Scientist: What is the target?

Colleague: It is a plasmid stabilization system protein from Planctomycetota, possibly a single domain of it. The site is a largely helical face with acidic and hydrophobic patches, bordered by a strand.

Scientist: The binder is a nanobody, numbered sequentially along its chain rather than by an antibody scheme.

Target: MDYKLIWSPDALTDIEAIGDYISRDSAFYAESTVLKIYESPQSLVNFPKQGRVIPEIGNQNIRELFVFQYRIIYEIKCDEIHILTVIHGKRLLERDQI

Starting binder: EVQLVESGGGLVQPGGSLRLSCAASGVTSTTIRMGWFRQAPGKGREFVATHSDVRGRVRTNYADSVKGRFTISRDNAGNSVYLQMNSLRAEDTAVYYCLFVTASSGGGYIVYPYWGQGTQVTVSS

What kind of evidence do we have?

Colleague: Every structure and outcome here is a computer prediction, with no binding measured in the laboratory. Each trial is compared with the working design, the best so far. Mutated residues are the binder's, and the residues they contact are the target's.

Scientist: The first trial is Tyr112 to Asn in CDR3, where the tyrosine only grazes Gln42. What happens?

Colleague: It brings a predicted gain and enters the working design. Asn112 also just grazes Gln42, so its own contacts don't explain the result, though the binder's CDR2 picks up contacts some distance away.

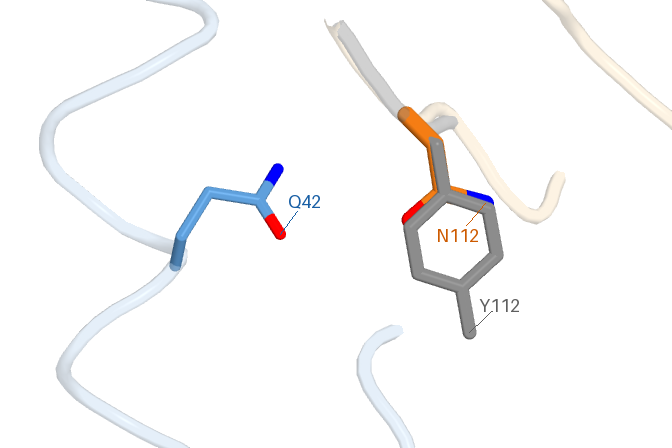
Tyr112 to Asn beside the target's Gln42, with the old side chain gray, the new one orange and target residues blue. Throughout, dashed lines are the polar contacts of just the one model drawn; the description keeps to bonds found in a majority of the models.

Scientist: Next door, Pro113 rests against Glu39 and Gln42. What about Pro113 to Ile?

Colleague: Predicted binding is stronger, so this is kept too. Ile113 packs against Tyr38 and Glu39. Covering the aromatic ring with a branched hydrophobe probably outweighs the hydrogen bond that the binder's Trp115 loses to Glu39.

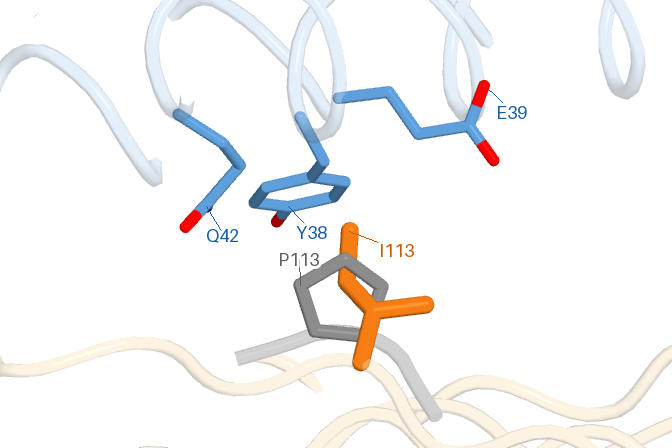
Pro113 to Ile with the target's Tyr38, Glu39 and Gln42.

Scientist: Gly107 in CDR3 has no lasting target contact. And Gly107 to Tyr?

Colleague: The prediction is essentially unchanged, and glycine stays. The ring reaches His82, outside the main site, apparently to little benefit.

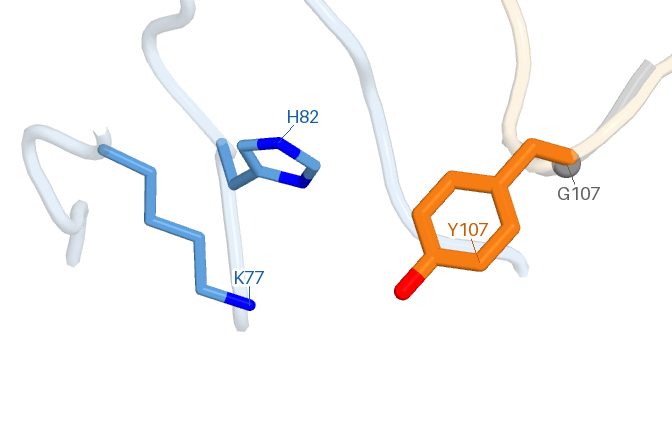
Gly107 to Tyr with the target's Lys77 and His82.

Scientist: In CDR2, Val54 lies against Leu12 and Glu16. How does Val54 to Thr fare?

Colleague: It is predicted to be tolerated, but isn't adopted. Threonine keeps Glu16 and gives up Leu12, which the binder's Arg55 now touches, perhaps compensating.

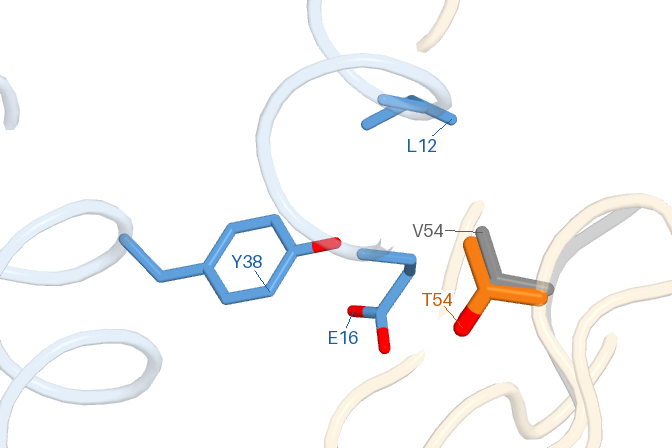
Val54 to Thr with the target's Leu12, Glu16 and Tyr38.

Scientist: Now Arg59 to Gly together with Gly107 to Tyr. Arg59, in CDR2, forms salt bridges with Glu16, Asp20 and Glu31, hydrogen bonds to the Glu16 backbone and touches Gly19.

Colleague: Predicted binding holds level, and neither is kept. Neither new residue makes a persistent contact. Since Tyr107 alone is neutral, the arginine seems dispensable, perhaps because its salt bridges barely repay the cost of stripping water from the charges.

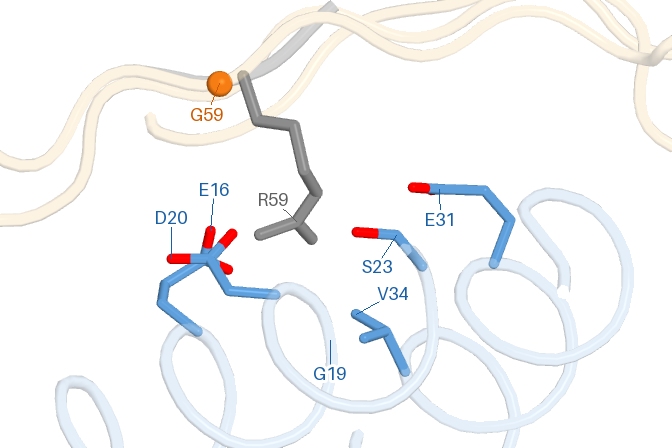
Arg59 to Gly with nearby target residues, including Glu16, Asp20 and Glu31.

Scientist: Val111 in CDR3 packs against Trp7 and Tyr38. What does Val111 to Ser do?

Colleague: It causes a large predicted loss, so valine remains. Serine holds neither ring, and some distant contacts disappear too. A small polar side chain probably leaves this hydrophobic spot unfilled.

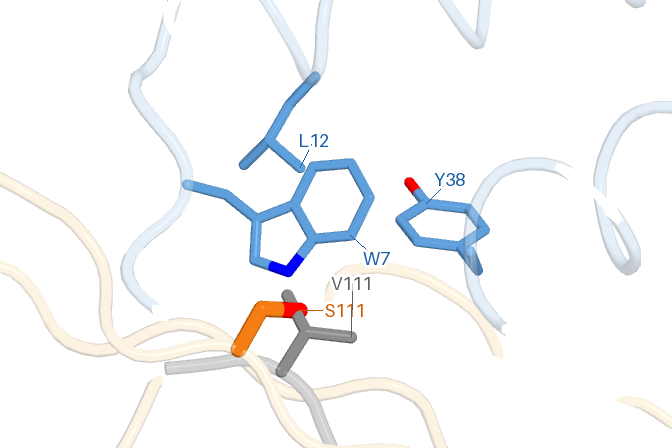
Val111 to Ser with the target's Trp7, Leu12 and Tyr38.

Scientist: Take Arg33 to Tyr in CDR1 with Val101 to Ile in CDR3. Arg33 makes salt bridges with Glu16 and Glu31 and touches Val34, while Val101 has no regular partner.

Colleague: The pair is predicted to be advantageous and joins the working design. Tyr33 packs on Glu31 and Val34 and hydrogen bonds to Glu31, while the binder's Thr50 loses its bond to that glutamate. Ile101 reaches Tyr38. Better hydrophobic coverage is plausible, but the credit can't be divided.

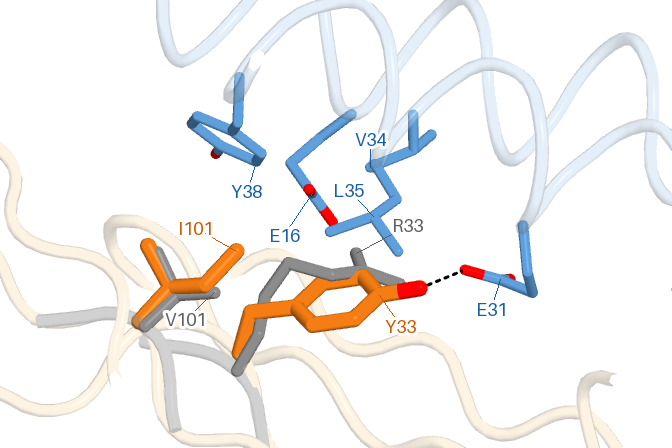
Arg33 to Tyr and Val101 to Ile with target residues including Glu31, Val34 and Tyr38.

Scientist: Ile110 in CDR3 skims the strand at Lys4, Leu5 and Ile6. What about Ile110 to Tyr?

Colleague: There is no real predicted change, and isoleucine stays. Tyrosine settles against Ile6, a contact probably too peripheral to matter.

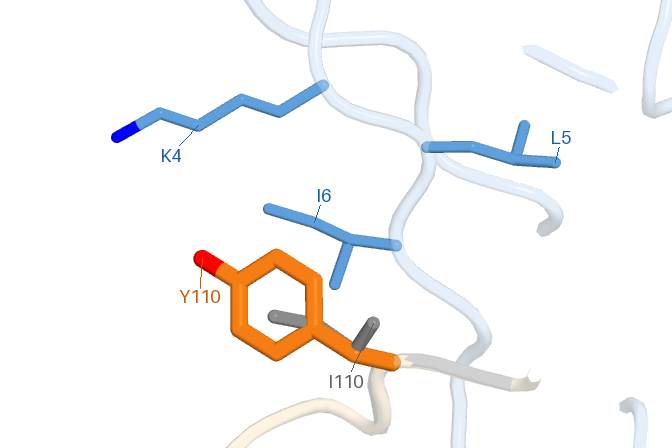
Ile110 to Tyr with the target's Lys4, Leu5 and Ile6.

Scientist: Suppose we combine Tyr33 to Asn with Val54 to Ile. Tyr33 engages Glu31 and Val34, and Val54 touches Leu12 and Glu16.

Colleague: Predicted binding is weaker, and both are dropped. Ile54 keeps valine's partners, whereas Asn33 loses Glu31 and scarcely reaches Val34. The missing ring is the likelier cause, though it isn't isolated.

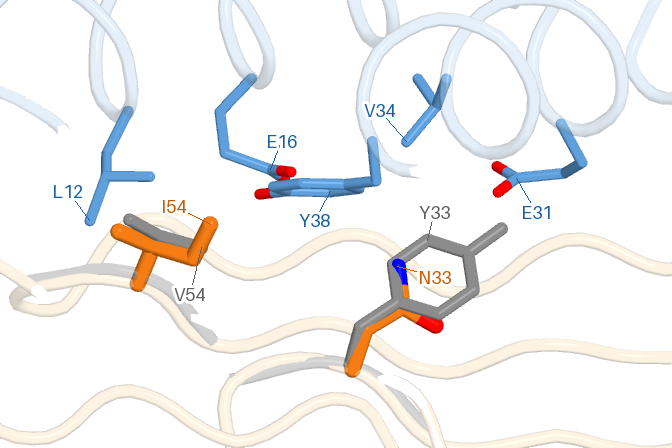
Tyr33 to Asn and Val54 to Ile with target residues including Leu12, Glu16, Glu31 and Val34.

Scientist: Arg55 in CDR2 brushes Pro9 and Thr13. And Arg55 to His?

Colleague: That is neutral in the prediction and isn't carried forward. Histidine makes no stable contact, but there seems little to lose here.

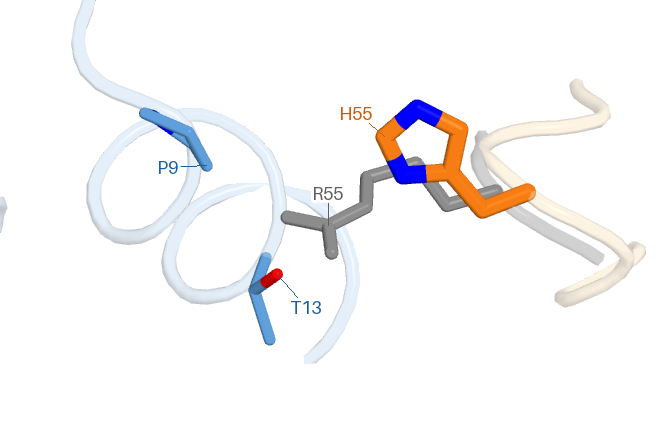
Arg55 to His with the target's Pro9 and Thr13.

Scientist: Arg57, also in CDR2, packs on Glu16 and Ala17 and forms a salt bridge with Asp20. What follows from Arg57 to Asn?

Colleague: Predicted binding is much the same, so arginine stays. Asparagine hydrogen bonds to Glu16 and Asp20, suggesting that positive charge is optional here.

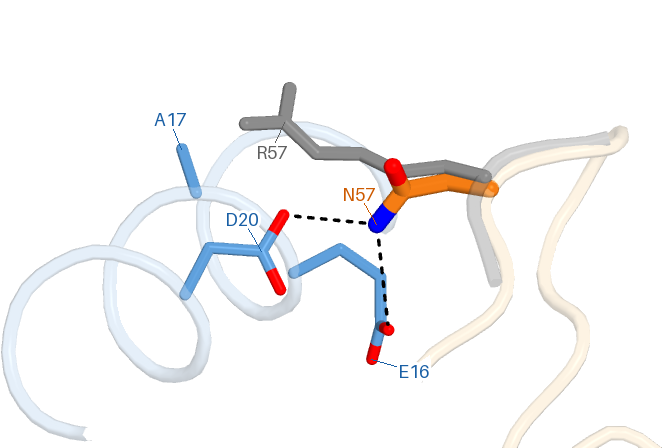
Arg57 to Asn with the target's Glu16, Ala17 and Asp20.

Scientist: Back at Ile110, with its light touch on the strand, what about Ile110 to Glu?

Colleague: Neither a gain nor a loss is predicted, and it is left out. Glutamate forms a salt bridge with Lys4, but water probably competes well at this edge.

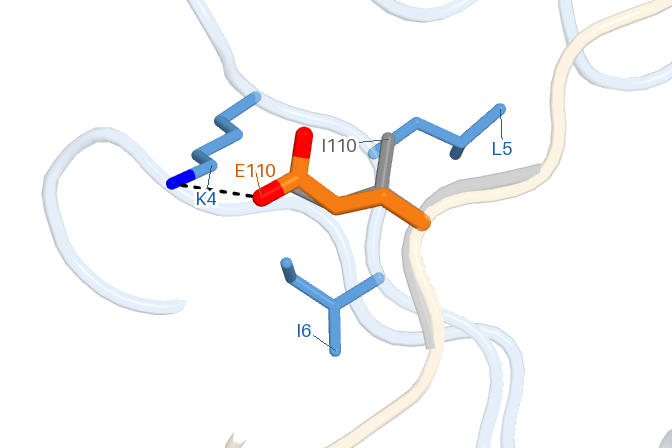
Ile110 to Glu with the target's Lys4, Leu5 and Ile6.

Scientist: How about Arg57 to Trp, replacing the side chain that meets Glu16, Ala17 and Asp20?

Colleague: It is predicted to be tolerated, without displacing the working design. Tryptophan spreads over those residues and Thr13, and hydrogen bonds to Asp20. Covering more of this polar surface appears to add little.

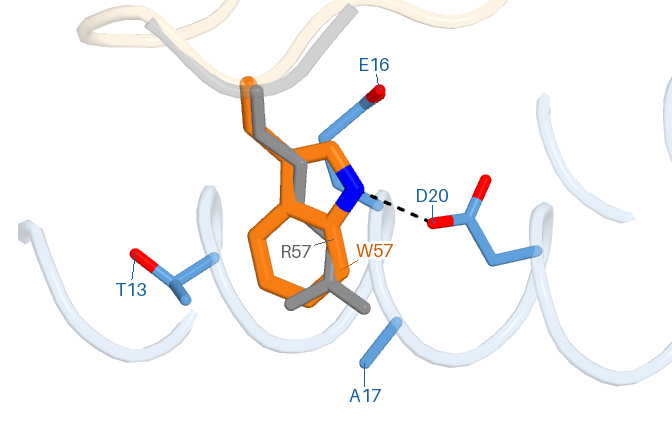
Arg57 to Trp with the target's Thr13, Glu16, Ala17 and Asp20.

Scientist: Consider Ile101 to Leu with Tyr109 to Arg, both in CDR3. Ile101 touches Tyr38. Tyr109 lies on Trp7, Pro9 and Leu12, and its backbone hydrogen bonds to that of Trp7.

Colleague: The result is a predicted loss, so neither is kept. Both new residues retain those contacts, leaving the cause unclear. Arginine may suit the nonpolar patch poorly, or leucine's different branching may fit less well.

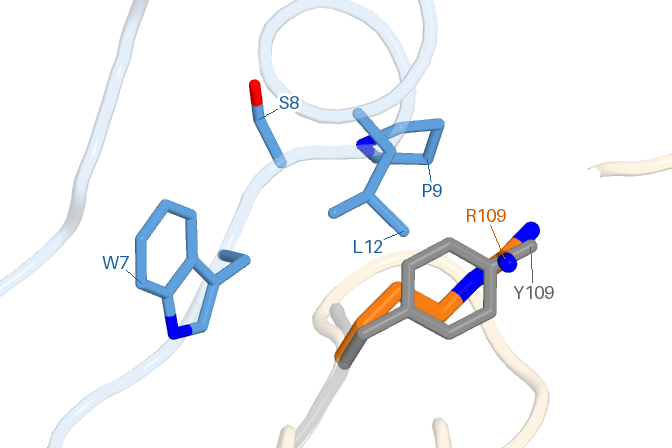
Tyr109 to Arg with the target's Trp7, Ser8, Pro9 and Leu12.

Scientist: And Tyr33 to Phe with Ile101 to Leu? Tyr33 packs on Val34 and Glu31, hydrogen bonding to the latter, and Ile101 meets Tyr38.

Colleague: This combination is predicted to be damaging and is discarded. Phe33, lacking the hydroxyl, keeps Val34 but loses Glu31, while Leu101 still touches Tyr38. The hydroxyl may matter, but leucine appears in the previous loss too and could explain both.

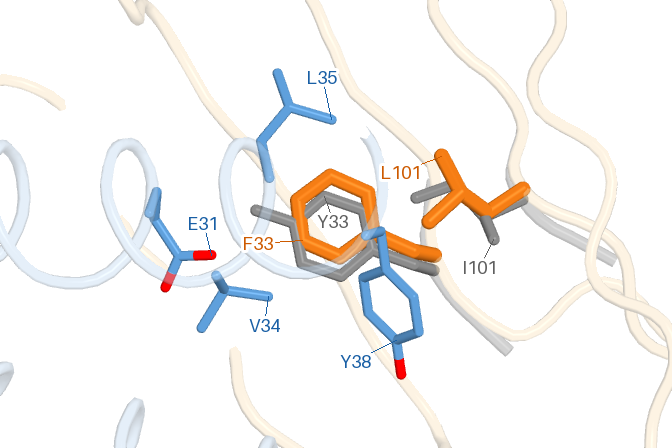
Tyr33 to Phe and Ile101 to Leu with the target's Glu31, Val34, Leu35 and Tyr38.

Scientist: Met34 in the binder's CDR1 has no sustained target contact. What does Met34 to Leu give?

Colleague: Predicted binding hardly moves, and methionine is retained. Leucine doesn't engage the target either, as might be expected of a conservative swap off the interface.

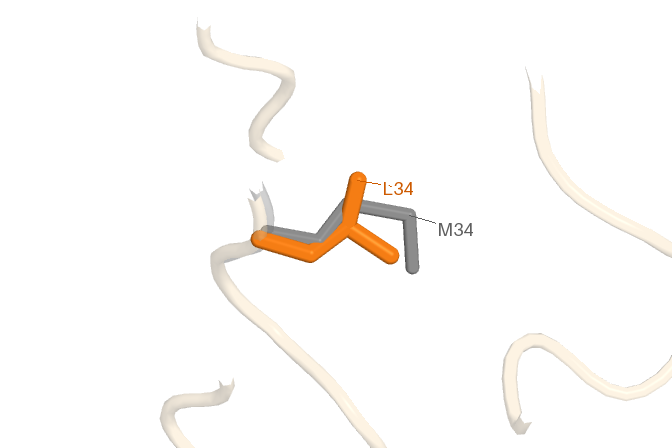
Met34 to Leu, with no target residue close enough to show.

Scientist: Returning to Val111, against Trp7 and Tyr38, what about Val111 to Tyr?

Colleague: Predicted binding is far weaker, so valine stays. Tyrosine touches both rings and adds Leu12, so lost contacts here aren't the explanation. Taken with serine, this suggests a snug space needing a compact hydrophobe.

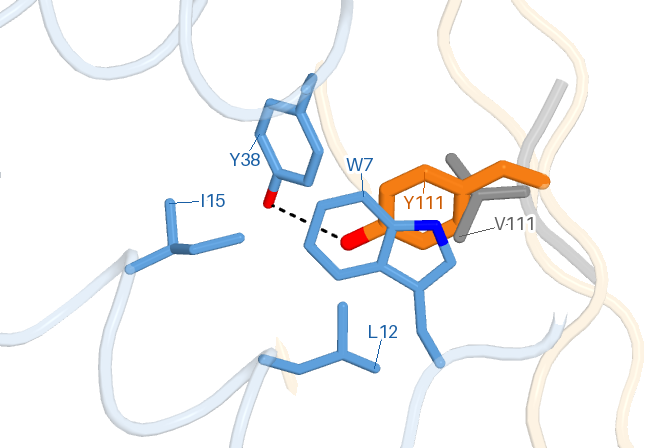
Val111 to Tyr with the target's Trp7, Leu12, Ile15 and Tyr38.

Scientist: What of Arg57 to Ser with Gly108 to Ser? Arg57 meets Glu16, Ala17 and Asp20, while Gly108 in CDR3 grazes Ile6 and Trp7.

Colleague: The pair is predicted to be neutral and isn't adopted. Ser57 only skims Glu16 and Asp20, and Ser108 brushes Ile6, Trp7 and Pro9. Position 57 again looks permissive.

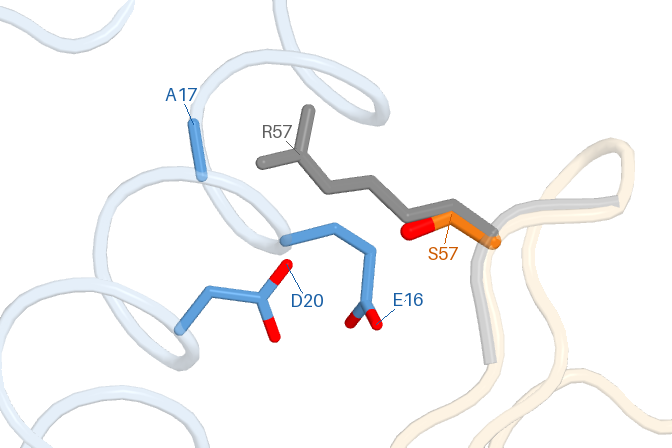
Arg57 to Ser with the target's Glu16, Ala17 and Asp20.

Scientist: Which design comes out best overall?

Colleague: The one carrying Arg33 to Tyr, Val101 to Ile, Tyr112 to Asn and Pro113 to Ile. It shows a large predicted gain over the start, with a confidently modelled interface.

Final binder: EVQLVESGGGLVQPGGSLRLSCAASGVTSTTIYMGWFRQAPGKGREFVATHSDVRGRVRTNYADSVKGRFTISRDNAGNSVYLQMNSLRAEDTAVYYCLFITASSGGGYIVNIYWGQGTQVTVSS

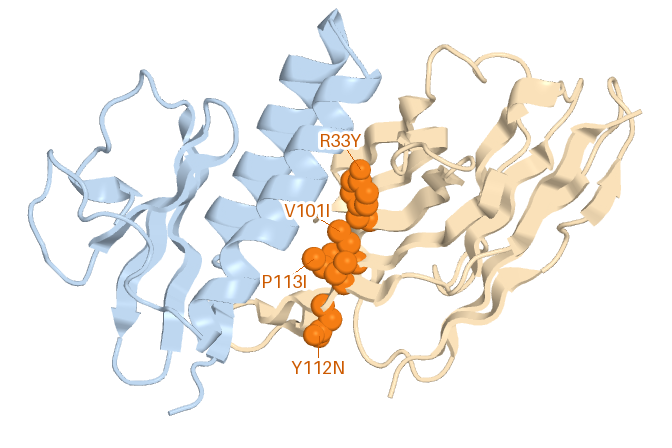
The final complex, with the target pale blue, the binder pale orange and the side chains that differ from the start as orange spheres.

Scientist: So what does this target want from a binder?

Colleague: The predictions favor well-fitted hydrophobic packing around its Trp7, Val34 and Tyr38. On the binder, that means a compact valine at 111, isoleucine at 113, and the pairing of Ile101 with Tyr33, whose hydroxyl reaches the target's Glu31. Asn112 is favored for unclear reasons. Tyr109 lies along Trp7, and the binder's Phe37, Phe47, Leu99 and Trp115 cover the target's Phe28 and Leu35, though none of these is varied alone.

Salt bridges from binder positions 57, 59 and 110 appear to offer little. The predictions argue most strongly against a small polar or bulky aromatic residue at 111, and also against the combinations that replace Tyr33, Ile101 or Tyr109.